Student: The target is the co-chaperone protein HscB homolog from Candidatus Berkiella cookevillensis.

Target sequence: MKMSNNSIFDKDYFEIFGLNRQFKQDPVEIRKQYLRLQSNFHPDNFANHSSYEKQYFLQLSTLINDAYQILMSPLKRAQYLFAHLMQTKVVDSPDENISNSSHTAFLIEQMSLREEIESLKSKPNSQILAELKNKISEMQLQYEQALTHSFEQLMSEKSQEKQQKNIIQQEIERLIFELQFYLKLDEELKNI

Starting minibinder: MKKKKIKRVIKLVDLLWWLFGDEFEEKREDYIRSGSPEAKRKLERFKRRFFKLARAFIKAFLQ

Tutor: All structures and binding effects here are computed estimates, not measurements.

Student: The first mutant is L15G/L53A. Binder L15 rests against target Q110, M111 and F181, and L53 against target I98. Is this a predicted gain or loss for binding?

Tutor: A large loss, with no reliable bound structure. Both replacements remove hydrophobic surface, and glycine may also loosen the first helix, but their effects can't be separated.

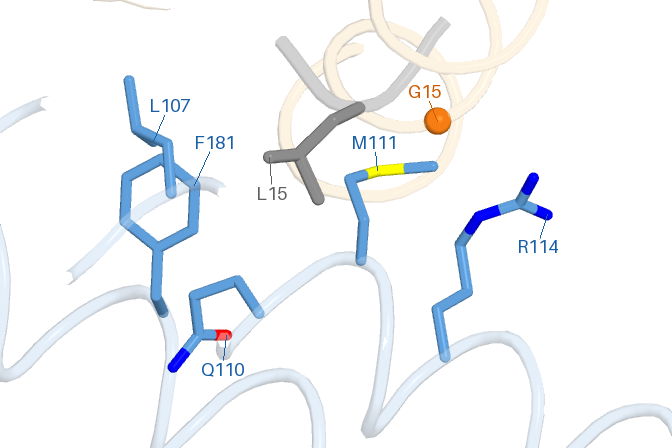
L15G near target Q110, M111 and F181, with the old side chain gray, the new one orange and target residues blue. These views use one predicted model apiece and draw its polar contacts as dashes; a bond that most other predictions lack is treated as absent in the text.

Student: Binder W18 lies against target R114, K184, L185 and E188, hydrogen-bonding to E188. Binder F57 touches N100, H103, L107 and F177. With W18Y/F57I, is the binder expected to hold on more firmly?

Tutor: No, far less firmly, and the model can't place it with confidence. Tyrosine may cover too little of tryptophan's broad site, though isoleucine could also be responsible.

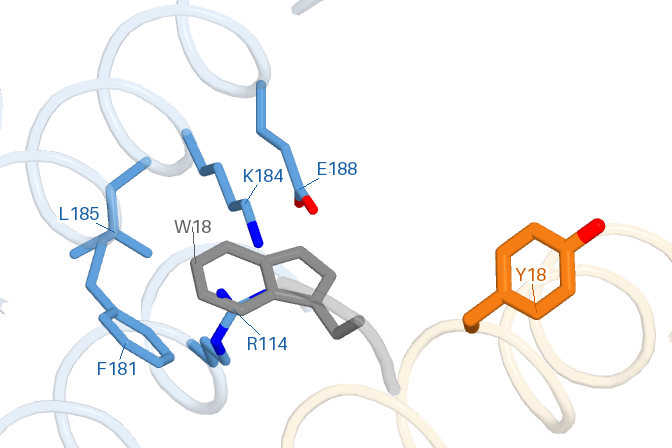
W18Y with target R114, K184, L185 and E188.

Student: Consider K11E/D14N. Binder K11 and D14 form salt bridges with target E115 and R114, respectively. Does it raise, lower or preserve predicted binding?

Tutor: It lowers it, leaving no dependable complex. Glutamate would face another negative charge and asparagine is neutral, so lost charge pairing is a likely cause.

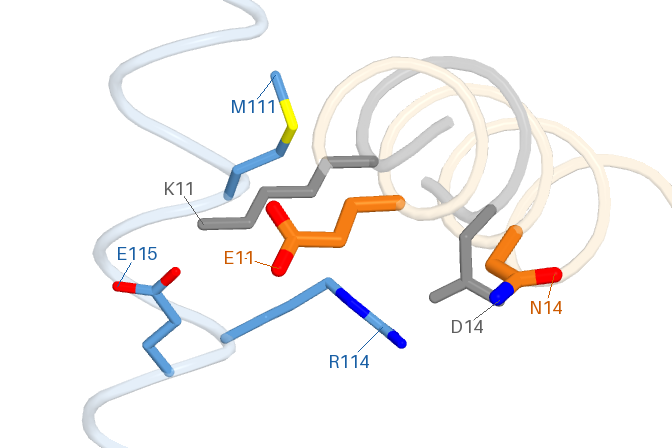
K11E/D14N beside target R114 and E115.

Student: Binder K52 has no lasting target contact, while F57 sits among target N100, H103, L107 and F177. Would K52S/F57Q hurt the modelled grip?

Tutor: No, it would improve it, and this mutant becomes the parent. Q57 hydrogen-bonds to the backbone of target N100 and still touches L107. S52 makes no regular contact, and binder L12 leaves target M111. A polar group at 57 probably suits the exposed backbone there, although neither replacement appears alone.

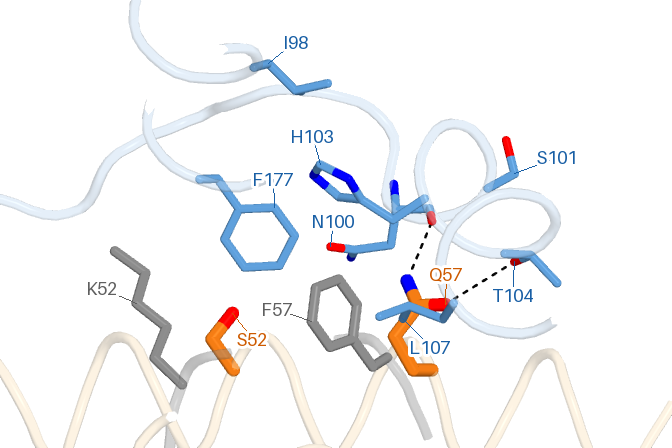
K52S/F57Q with target I98, N100, H103 and L107.

Student: In this parent, binder L19 contacts target Q180, F181 and K184, and L53 now contacts F177. Does L19V/L53I tend to improve or spoil predicted binding?

Tutor: It tends to improve it, so both replacements carry forward. Each keeps its partners, while binder L16 gains target F181 and binder F20 gains Q180 and F181. Binder L15 loses L107, and W18 loses its hydrogen bond to E188. Perhaps the shorter valine lets its neighbours settle closer, though isoleucine may contribute.

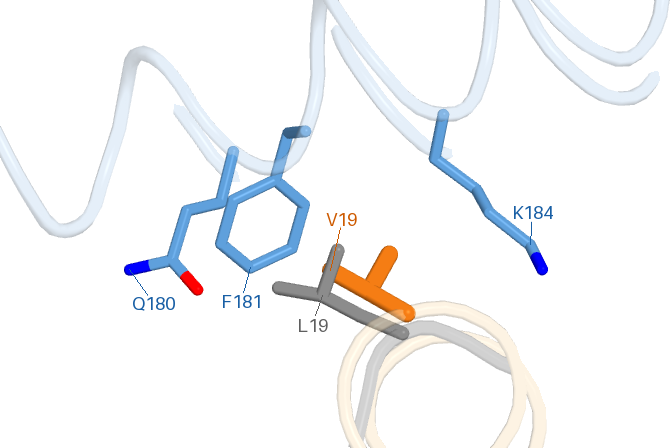
L19V against target Q180, F181 and K184.

Student: Binder A56 only grazes target N100, and A60 grazes T104. Is A56V/A60E predicted to be better, worse or a tie?

Tutor: A tie, so the parent stays. V56 now rests on N100, while E60 just brushes N100 and T104. These positions seem too peripheral to add much.

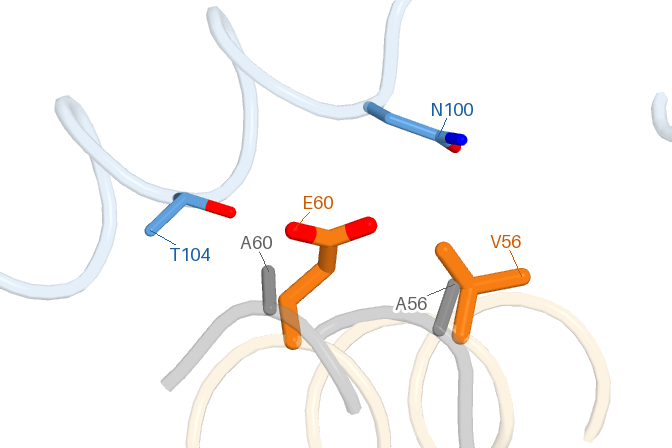
A56V/A60E near target N100 and T104.

Student: Binder V19 meets target Q180, F181 and K184, and F61 meets T104, I108 and M111. Would V19L/F61Y be a gain or a loss in the model?

Tutor: A large loss, without a trustworthy bound structure. Earlier designs accommodate leucine at 19, so suspicion falls on tyrosine, whose hydroxyl may suit that largely hydrophobic patch poorly. The return to leucine could add to the cost.

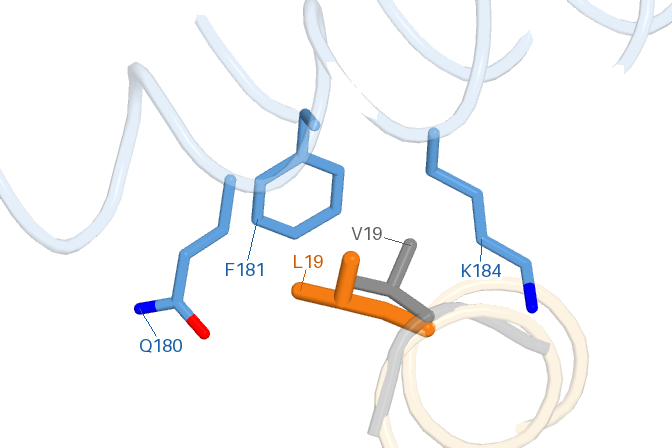
V19L with target Q180, F181 and K184.

Student: Binder K11 pairs with target E115, and L15 touches M111 and F181. Should we expect K11E/L15A to hold the target more firmly?

Tutor: No, much less firmly, and the binder's placement becomes uncertain. Charge repulsion and lost hydrophobic packing are both plausible. Each echoes an earlier loss, but neither is isolated.

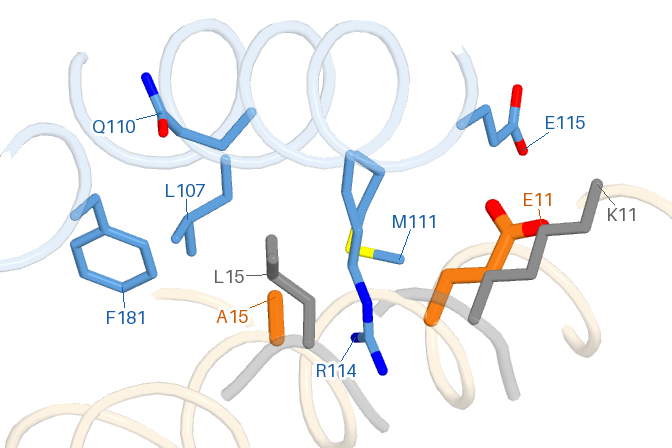
K11E/L15A near target M111, E115 and F181.

Student: Take L15Y/R49K. Binder L15 lies on target M111 and F181, while R49 has no consistent partner. Is computed binding raised, lowered or preserved?

Tutor: Lowered sharply. Yet Y15 hydrogen-bonds to target Q110, including its backbone, and packs against Q110, M111, R114 and F181. These contacts don't explain the loss. The ring may be too bulky for leucine's place, although R49K can't be cleared.

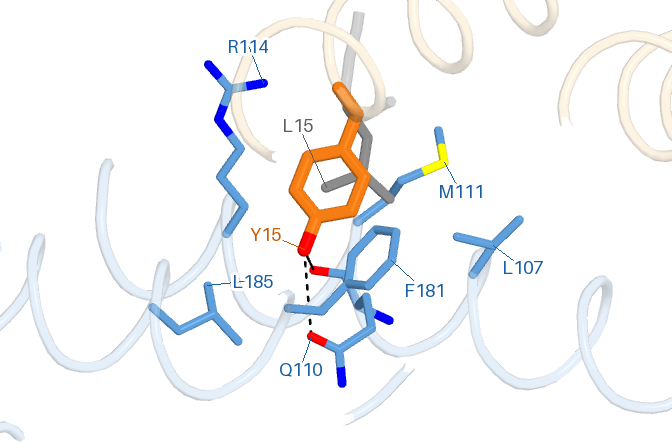
L15Y among target Q110, M111, R114 and F181.

Student: Binder A54 makes no stable target contact. Q57 now hydrogen-bonds to target T104, backbone included, and touches L107. Would A54L/Q57N weaken the predicted grip?

Tutor: No, it should hold steady, and the parent is kept. N57 makes the same contacts, and L54 finds no partner. The shorter amide apparently does the same job.

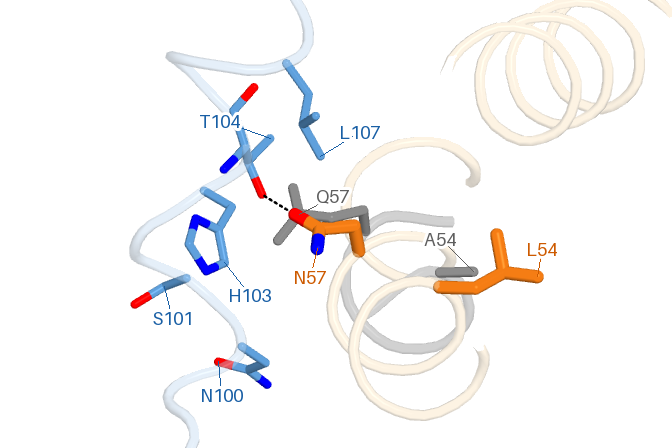
A54L/Q57N with target T104 and L107.

Student: Binder S52 has no regular partner, and Q57 has those contacts with target T104 and L107. Does the model suggest that S52M/Q57E improves or spoils binding?

Tutor: It improves it, giving a new parent. M52 reaches target I98. E57 hydrogen-bonds to the backbone of H103 and T104 and to T104 itself, and lies against both residues and L107. Binder L15 loses M111. Target H103 and T104 begin a helix, where free backbone NH groups would plausibly welcome a carboxylate. Methionine may help too.

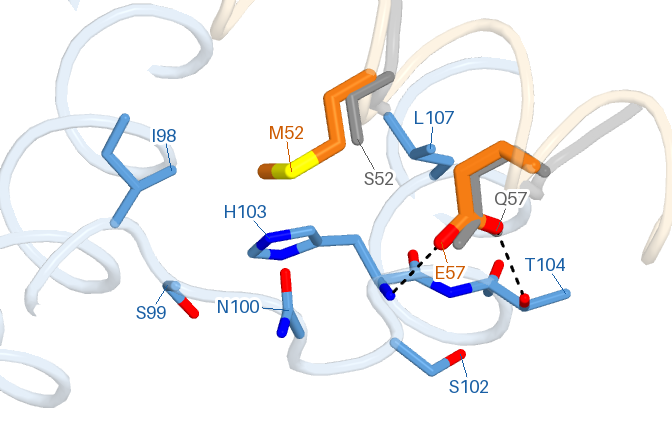
S52M/Q57E with target I98, H103, T104 and L107.

Student: Binder M52 now leans on target I98, and A56 has no persistent contact. How does the prediction class M52S/A56V: better, worse or tie?

Tutor: Tie, and the parent remains. S52 hardly reaches I98, and V56 gains no partner. Methionine's contact looks dispensable, which suggests that E57 supplies most of the previous gain.

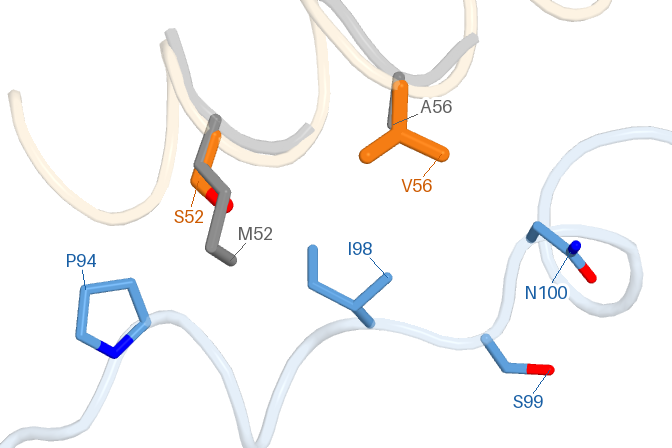
M52S/A56V near target I98 and N100.

Student: Binder D14 forms a salt bridge with target R114, and A56 is still unengaged. Is D14S/A56V a computed gain or loss?

Tutor: Neither, so the parent is unchanged. S14 hydrogen-bonds to R114, and V56 stays unengaged. Binder L15 regains target M111, and E57 adds a hydrogen bond to S102. A neutral partner for R114 seems sufficient, which points toward K11E as the costlier half of K11E/D14N.

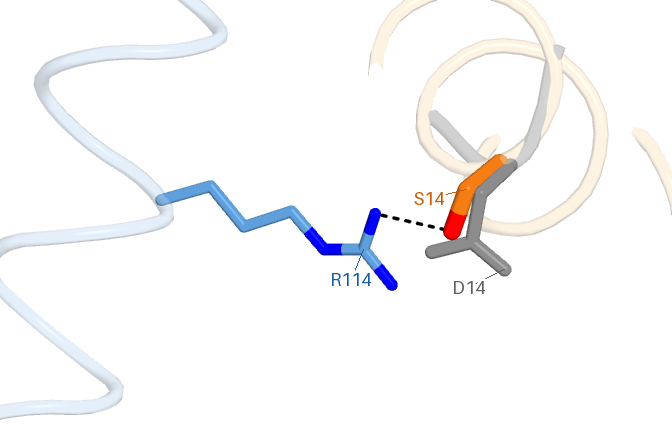
D14S beside target R114.

Student: Binder V19 sits against target Q180, F181 and K184, while E23 skims Q79 and Q180. Would V19A/E23K give a firmer predicted hold?

Tutor: No, a far weaker one. A19 keeps only F181, and binder L16 loses that same target residue. K23 hydrogen-bonds to Q180, and binder L15 picks up L107, M111 and R114, evidently without compensating. Alanine probably underfills the site, though the charge reversal near target K184 may also hurt.

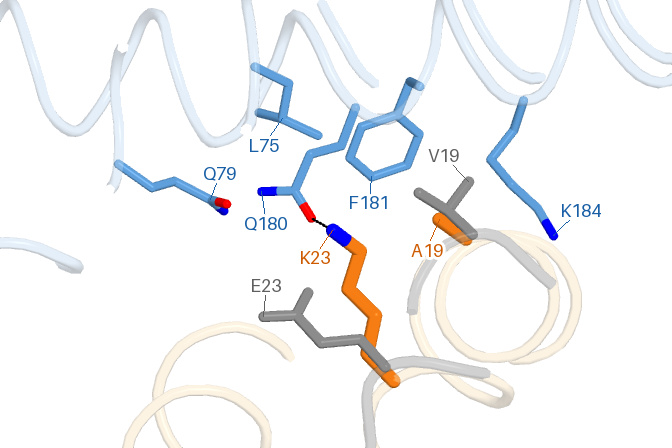
V19A/E23K with target Q79, Q180, F181 and K184.

Student: Consider D14S/E57M. Binder D14 pairs with target R114, and E57 hydrogen-bonds to H103 and T104 while touching L107. Does this raise, lower or preserve modelled binding?

Tutor: It lowers it greatly. S14 again hydrogen-bonds to R114, and binder L15 regains M111. M57 touches H103 and L107 but makes no hydrogen bonds. Since D14S is tolerated alongside A56V, losing glutamate's polar contacts is the likely cause.

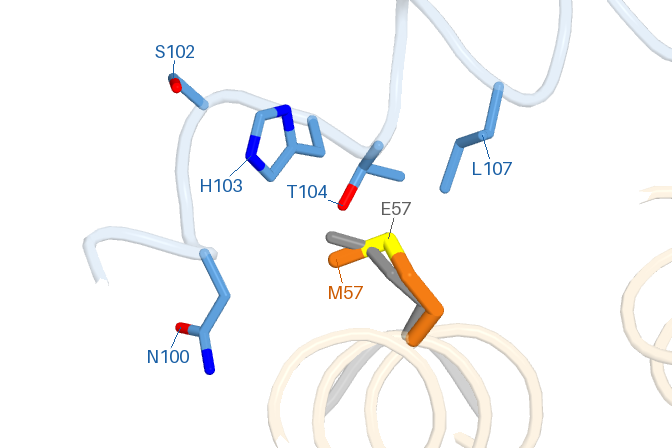
E57M with target H103, T104 and L107.

Student: Which design is best overall?

Tutor: The parent established by S52M/Q57E. It differs from the start by L19V/K52M/L53I/F57E and is predicted to bind far better, with a confidently modelled interface.

Final sequence: MKKKKIKRVIKLVDLLWWVFGDEFEEKREDYIRSGSPEAKRKLERFKRRFFMIARAEIKAFLQ

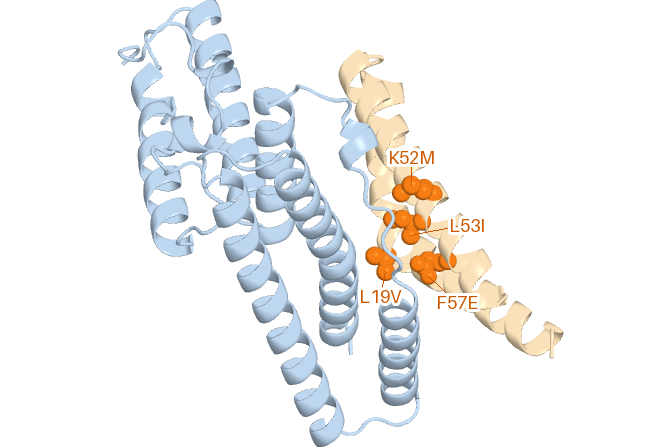
The final complex, with the target pale blue, the binder pale orange and side chains that differ from the start as orange spheres.

Student: What does this target want from a binder?

Tutor: The predictions favor a hydrophobic centre with polar partners around it. On the binder's first helix, L15, L16, V19 and F20 gather on target F181, while W18 spans R114, K184, L185 and E188. Leucine looks best among the residues tried at 15, and valine at 19. On the second helix, I53 meets target F177, and F61 covers T104, L107, I108 and M111.

Binder position 57 favors a hydrogen-bond acceptor for target H103 and T104, preferably glutamate. Binder K11, D22 and R45 pair with target E115, K184 and E173, though the last two bridges go untested. Position 14 accepts aspartate or serine opposite R114, and 52, 54, 56 and 60 appear forgiving.

The predictions discourage glycine, alanine or tyrosine at 15, alanine at 19, tyrosine at 18 or 61, glutamate at 11 and methionine at 57. Every mutant carries two replacements, so these individual preferences remain inferences.